# Tuning a minibinder against a Bacillota metal-binding protein

The binder covers a mixed surface of helices, loops and a short stretch of strand on its target, a metal-binding protein from Bacillota. Exposed methionines and aromatic rings lie there among polar and charged groups.

Target sequence: MERLMTLARENGFTRWGAANLSAFQPLASVRAMCAADRCGQYGKNWACPPACGSLTQAAAAIARCRRGLLVQTTGPLAHPLDYPAMESLARQHKKSFQGFARQARLLHPGCLALTAGACTLCARCTCPTRPCRYPSKRLTSMEAYGLWVSDICQKSGLPYNYGPQTLTYTSCVLIAEE

Starting binder, 64 residues: MSKKLAEKIVEALKELFPEEYEFAKEEFGGEFDEKNPEKAVDIIWKNIPPDQATEIAKKVAKEN

Co-folded model of the target and the binder:
Amino acid sequence: MERLMTLARENGFTRWGAANLSAFQPLASVRAMCAADRCGQYGKNWACPPACGSLTQAAAAIARCRRGLLVQTTGPLAHPLDYPAMESLARQHKKSFQGFARQARLLHPGCLALTAGACTLCARCTCPTRPCRYPSKRLTSMEAYGLWVSDICQKSGLPYNYGPQTLTYTSCVLIAEE
Amino acid sequence: MSKKLAEKIVEALKELFPEEYEFAKEEFGGEFDEKNPEKAVDIIWKNIPPDQATEIAKKVAKEN
Repeated sequence: MERLMTLARENGFTRWGAANLSAFQPLASVRAMCAADRCGQYGKNWACPPACGSLTQAAAAIARCRRGLLVQTTGPLAHPLDYPAMESLARQHKKSFQGFARQARLLHPGCLALTAGACTLCARCTCPTRPCRYPSKRLTSMEAYGLWVSDICQKSGLPYNYGPQTLTYTSCVLIAEE
Repeated sequence: MSKKLAEKIVEALKELFPEEYEFAKEEFGGEFDEKNPEKAVDIIWKNIPPDQATEIAKKVAKEN
């Protein structure tokens, strides 16, 4: 865990904290929101449903893990509608998590890295017609796993939101060993 | 946040992400009060994915 926390700091995350794995319960209601396809990636991305697997498979993957680290990117907004700052925070978090997940997988082969949002490694995902170009680098989100991220943060003792006029992205790495 | 802005944010959530809106009503029904849109926005912001918050902000900003 100390090594993962060092990696989180080095990759530029704003906050991190120990994950409460008992809170990692895949929920059909959360997965159903992905099926509404508001982002346009359902069935078109190897990291999104249905290709990312069933909730039963998600639960099994989580059950192999013993510990985890939640990592967050948070920052201020100049006003409530400051979507350019929101988009900048999204890009910052994505870059930080790609670096963090790569290093975590080297340190703990078989760890479960769950990002925020759809996989963006390719300009156009090969799903469903061709195999994924980068299966070892592909990152599925906590939400695609049916995880209610705000509830997980609360049960882990970590805020999901850091106050008015802020935005926070949360992702995690779960490991099988201590 | 003004009451008028909060009302616009709630309307944008209902339009863009009706499933997430219904989820919030179910989970926070006793605390979720559309007659107090500022409180409703606070509950929503503390629970929805940040990418969705961004899309809501973009929609409301473009309507003004």

All structures and changes in binding described here come from computation, with no laboratory measurement. Each step mutates the incumbent, the best binder so far, and is judged against it.

## Step 1: L5D+A61K

Binder L5, in helix 1, rests on target L81, while A61, in helix 4, meets target L81 and Y83. The variant underperforms in silico. D5 only grazes L81 and K61 keeps just Y83, although binder I9 now reaches L81. Charged groups are probably poor neighbors for this leucine.

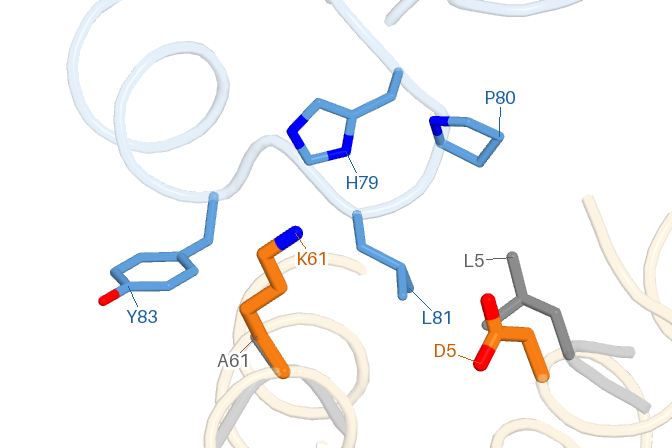
A61K and L5D near target H79, P80, L81 and Y83, with old side chains gray, new ones orange and target residues blue. Dashes in these pictures mark polar contacts in a single prediction; a bond that most other predictions lack is treated as absent in the text.

## Step 2: L16M+A53S

Binder L16, in helix 1, brushes target R38, and A53, in helix 4, lies at the fringe of target M86 and L167. In silico, the pair underperforms. M16 gains a backbone hydrogen bond to R38, while S53 remains marginal. These contacts do not explain the loss.

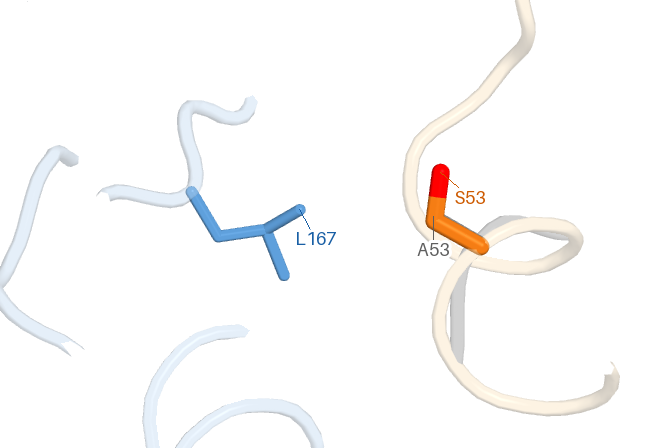
A53S beside target L167.

## Step 3: E19Y+A57Y

In helix 2, binder E19 touches target A36 and forms a salt bridge with target R38. Binder A57, in helix 4, sits against target L81 and M86. This variant underperforms badly, and no reliable binding geometry emerges. Tyrosine cannot supply the salt bridge at 19 and may be too large at 57; either could be responsible.

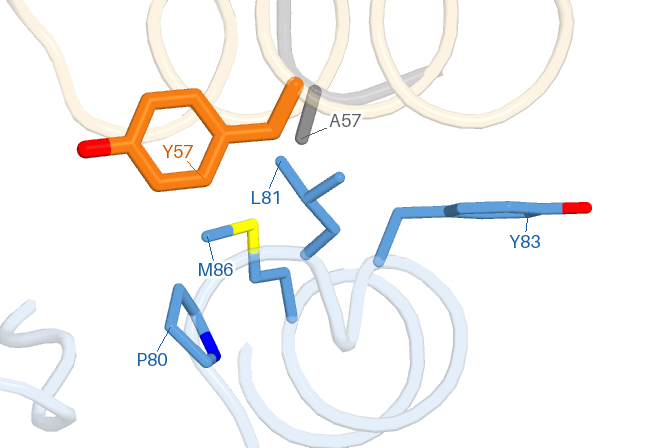
A57Y among target P80, L81, Y83 and M86.

## Step 4: L5E+A57L

Binder L5 and A57 both contact target L81, with A57 also meeting M86. The result is a large underperformance in silico, and the binder cannot be placed with confidence. Glutamate brings charge to a nonpolar contact, while leucine, though hydrophobic, may need more room than position 57 offers.

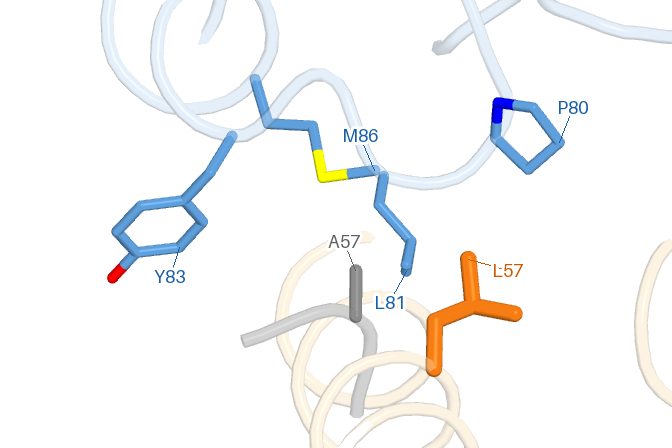
A57L with target P80, L81, Y83 and M86.

## Step 5: L16A+A53K

Binder L16 lightly contacts target R38, as A53 does target M86 and L167. The incumbent outperforms this variant in silico. A16 makes a backbone hydrogen bond to R38, K53 lies against L167, and binder I9 reaches target L81. However, binder P18 loses R38, and E19 loses both target A36 and its salt bridge. Those losses plausibly outweigh the gains.

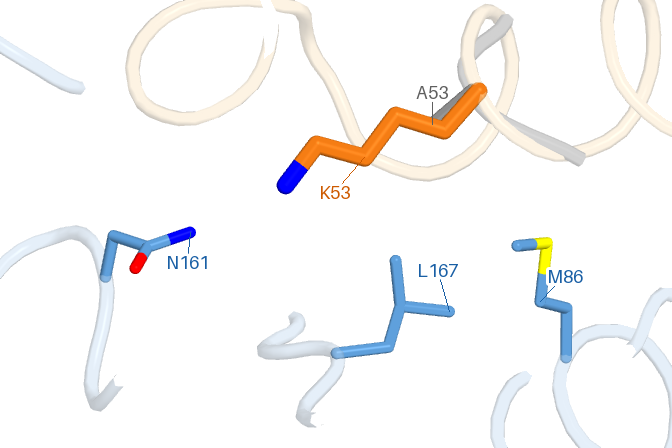
A53K near target M86, N161 and L167.

## Step 6: A57Q+K58I

Binder A57 nestles against target L81 and M86. Its neighbor K58 lies along target Y83 and pairs with the charge of E87. The variant underperforms by a wide margin, leaving its placement uncertain. Isoleucine cannot form the salt bridge. All three larger residues at 57 accompany a loss of reliable docking, which suggests a size limit, although none is tested alone.

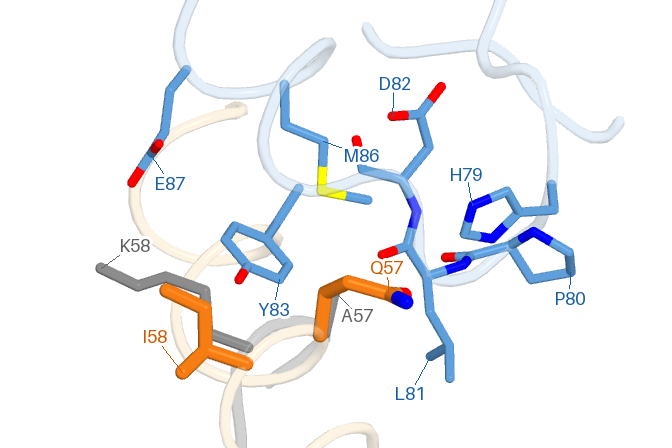
A57Q and K58I, with the variant overlaid on the earlier design's pose, near target L81, Y83, M86 and E87.

## Step 7: F23H+P49F+P50V

Binder F23, in helix 2, contacts target S29, M33 and W148. Loop residue P49 skims target E143 and Y160, and P50 starts helix 4 against the target strand L167–Y169. In silico, this combination underperforms severely and yields no trustworthy pose. Histidine makes a hydrophobic contact more polar, and removing two prolines may loosen the turn into helix 4.

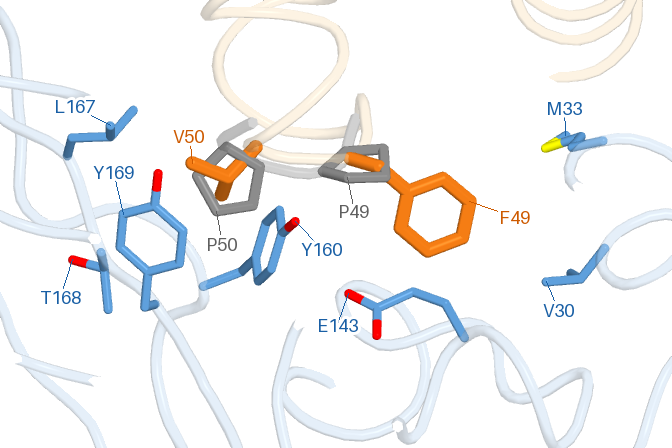
P50V and P49F near target E143, Y160, L167, T168 and Y169.

## Step 8: E27Q+N64F

Binder E27, in helix 2, lies on target W148, and the terminal N64 only just reaches target L81. The pair outperforms in silico and becomes the incumbent. Q27 keeps the W148 contact, while F64 finds no consistent partner here. A neutral amide may suit the tryptophan better than a carboxylate, but the two contributions are not separated.

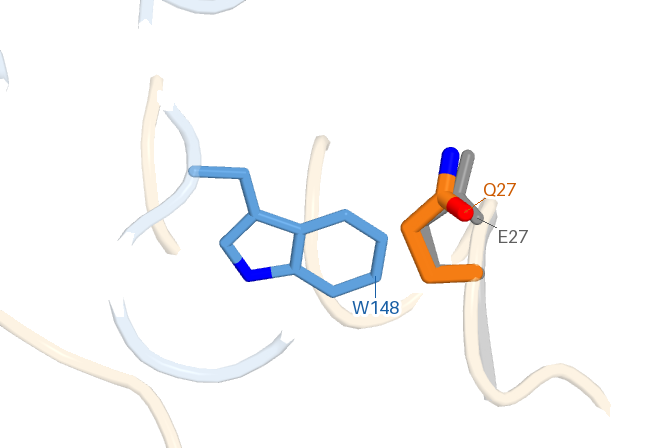
E27Q beside target W148.

## Step 9: E19D+D51S

Binder E19 contacts target A36 and R38, while D51, in helix 4, both leans on and hydrogen-bonds to target Y169. This variant underperforms heavily. D19 keeps the R38 salt bridge but loses A36, and S51 scarcely reaches Y169. Both shorter side chains give up contacts, and the missing hydrogen bond is a likely cost.

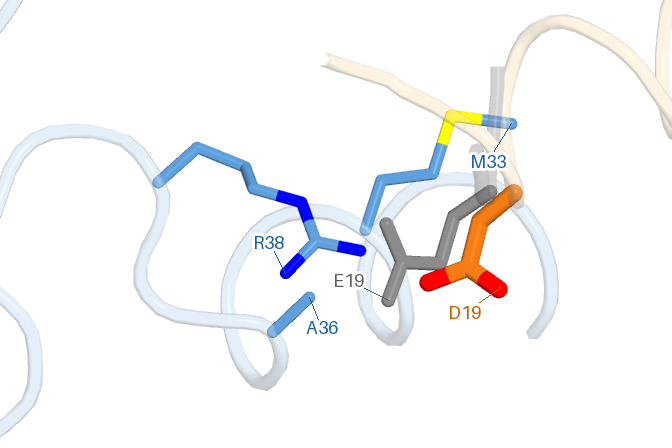
E19D near target M33, A36 and R38.

## Step 10: E19Q+F23Y+A61W

Binder E19 pairs with target R38, F23 rests on target S29, M33 and W148, and A61 meets target L81 and Y83. The incumbent far outperforms the triple mutant in silico. Neutral Q19 loses the salt bridge, Y23 loses S29, and binder N47 no longer hydrogen-bonds to target S150. W61 adds target H79, but this evidently does not compensate for the lost polar interactions.

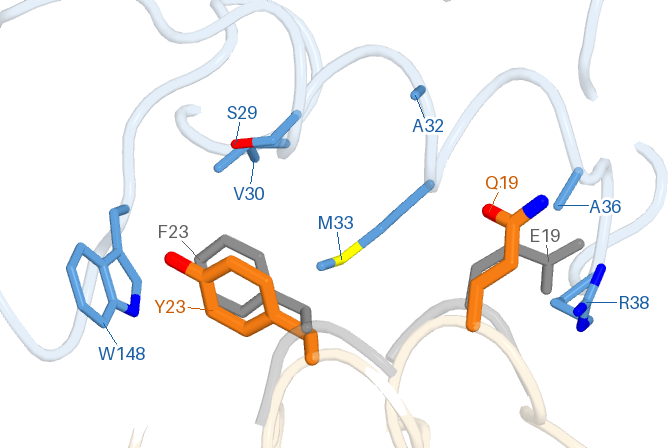
F23Y and E19Q among target S29, M33, A36, R38 and W148.

## Step 11: L16I+E20N+V60T

Binder L16 borders target R38, E20 in helix 2 contacts target M33, and V60 in helix 4 contacts target L81. The variant roughly ties in silico, so the incumbent stays. Each replacement keeps its predecessor's partner, and binder F23 adds target V30. These changes, all modest in size, appear tolerated together.

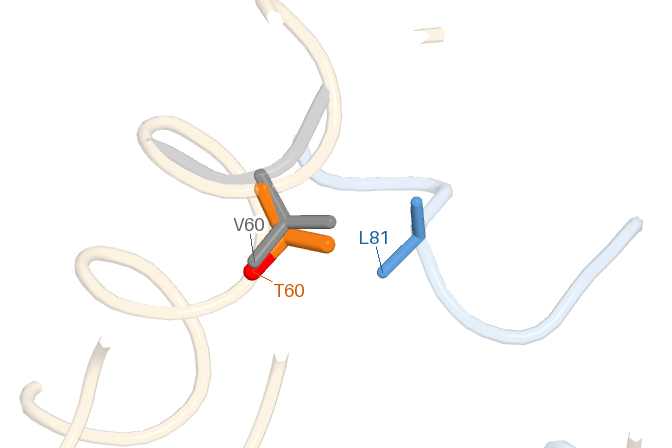
V60T beside target L81.

## Step 12: E20S+W45R

Binder E20 lies against target M33, while W45, in helix 3, makes only glancing contact with target N161. This pair outperforms in silico and is carried forward. R45 hydrogen-bonds to N161 and lies along the target loop at N161, G163 and P164. S20 largely withdraws from M33, while binder E19 gains M33 and F23 gains target V30. Arginine's reach and hydrogen-bond donors probably suit the loop, though the smaller serine may also help helix 2 settle.

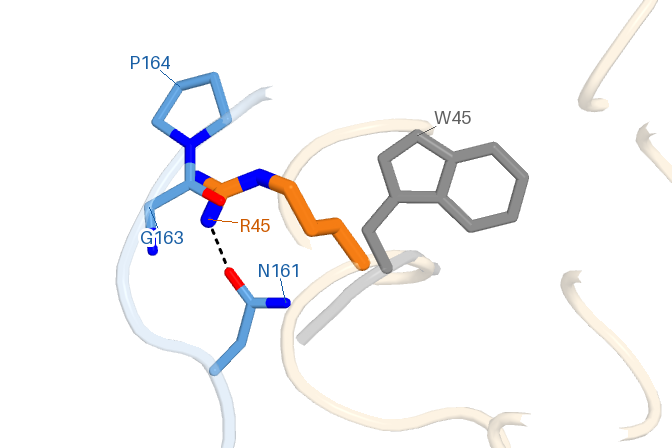
W45R with target N161, G163 and P164.

## Step 13: E19D+V60F

Binder E19 now contacts target M33 and A36 as well as R38, and V60 rests on target L81. The variant underperforms in silico. D19 touches target A32 and M33 but forms no salt bridge, and binder P18 also loses R38. F60 keeps L81, while binder A61 loses it and A57 gains target Y83. Aspartate may hold R38 less dependably than glutamate, and the bulky ring may displace its neighbors.

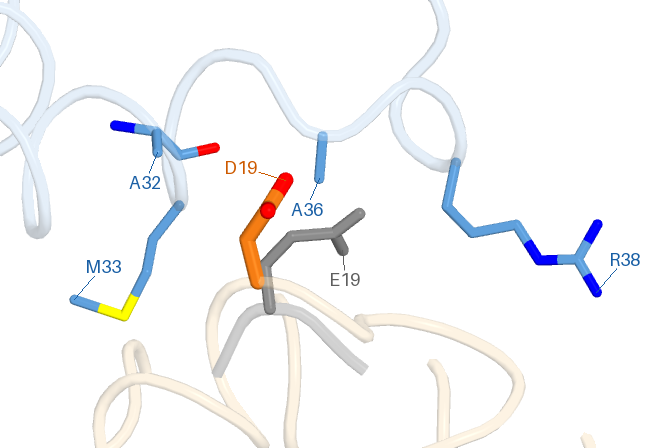
E19D among target A32, M33, A36 and R38.

## Step 14: P18K+D51Y+V60Y

Binder P18, at the start of helix 2, contacts target R38; D51 bonds to target Y169; and V60 meets target L81. A large underperformance follows in silico. K18 has no lasting partner, Y51 only skims target G117 and Y169, and Y60 hardly reaches L81. Binder M1 also loses target P80, and R45 loses some loop packing. The larger side chains seem to fit poorly, and lysine may be repelled by R38.

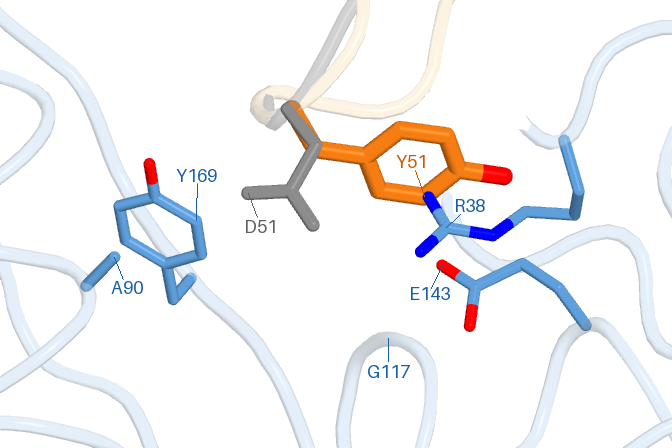
D51Y near target R38, A90, G117, E143 and Y169.

## Step 15: R45P+I48E

Binder R45 holds the target loop around N161, and I48, in the following binder loop, makes a backbone hydrogen bond to target Y160. The variant underperforms greatly in silico, and the binder shifts position. P45 merely brushes Y160, and E48 grazes target E143, W148 and V149. Binder F28 loses W148, and N47 loses its bond to target S150. Proline cannot replace arginine's hydrogen bond and may distort helix 3, while E48 brings like charge near E143.

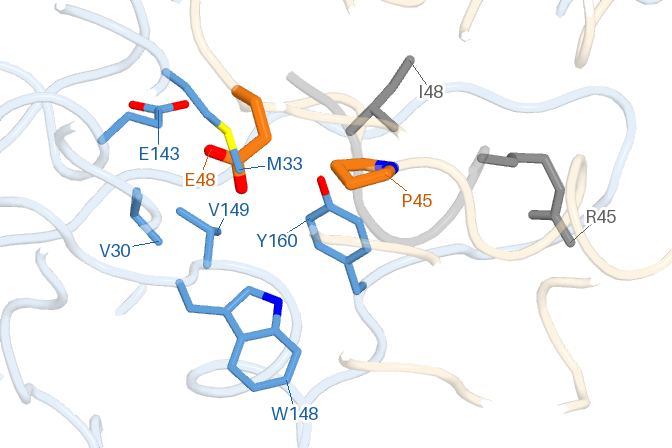
R45P and I48E, with the old binder overlaid on the new pose, near target E143, W148, V149 and Y160.

## Step 16: A24L+N36M+F64N

Binder A24, in helix 2, and loop residue N36 have no consistent target contact, while F64 touches target L81 in the current incumbent. The variant outperforms in silico and replaces it. None of the three new residues steadily contacts the target. Binder E19 trades target A36 for A32, S20 settles on target M33, and K58 loses packing on target E87 but keeps the salt bridge. These small shifts do not explain the gain, which might arise within the binder's own fold.

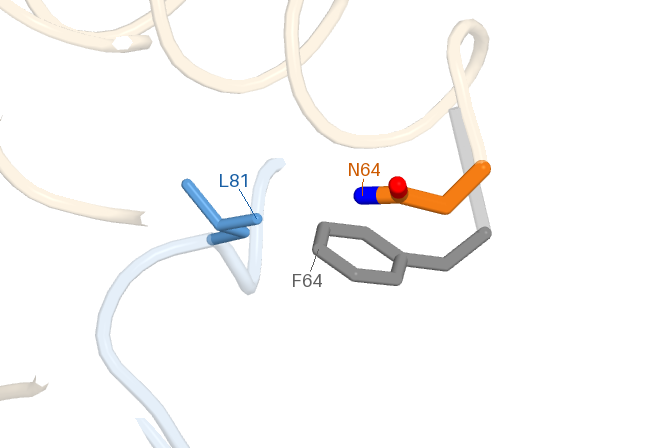
F64N near target L81.

## The resulting design

The best design comes from step 16 and carries E20S+A24L+E27Q+N36M+W45R, with position 64 restored to asparagine. It far outperforms the starting binder in silico, and its interface is predicted with confidence.

Final binder: MSKKLAEKIVEALKELFPESYEFLKEQFGGEFDEKMPEKAVDIIRKNIPPDQATEIAKKVAKEN

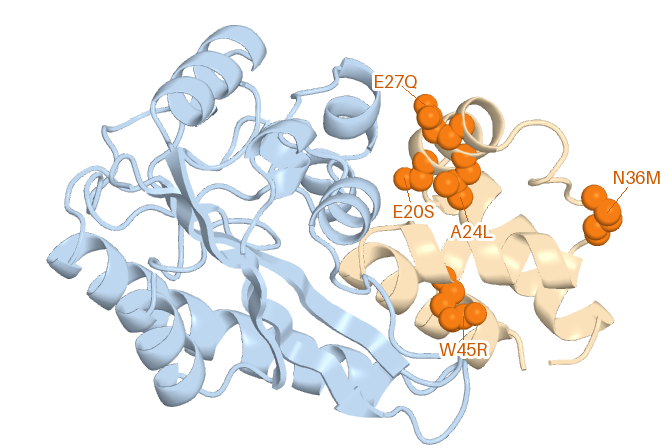
The final complex, with the target pale blue, the binder pale orange and side chains that differ from the start as orange spheres.

## What the target wants

The predictions favor compact, nonpolar contacts around target L81, Y83 and M86, supplied by binder L5, A57, V60 and A61. On target M33 and W148, they favor phenylalanine at binder position 23, with F28 and neutral Q27 also on the tryptophan and a small serine at 20. Binder P18 and P50 rest on target R38 and the L167–Y169 strand, respectively.

The favored polar contacts pair binder E19 with target R38, K58 with E87, D51 with Y169, N47 with S150, and R45 with N161. Backbone hydrogen bonds also link binder I48 to target Y160 and binder Q52 to target M33.

Within the binder, the predictions argue against acids at 5, enlargement at 57 or 61, aromatic rings at 60, proline at 45, and replacing E19 or D51. Because every step combines mutations, each of these preferences remains an inference.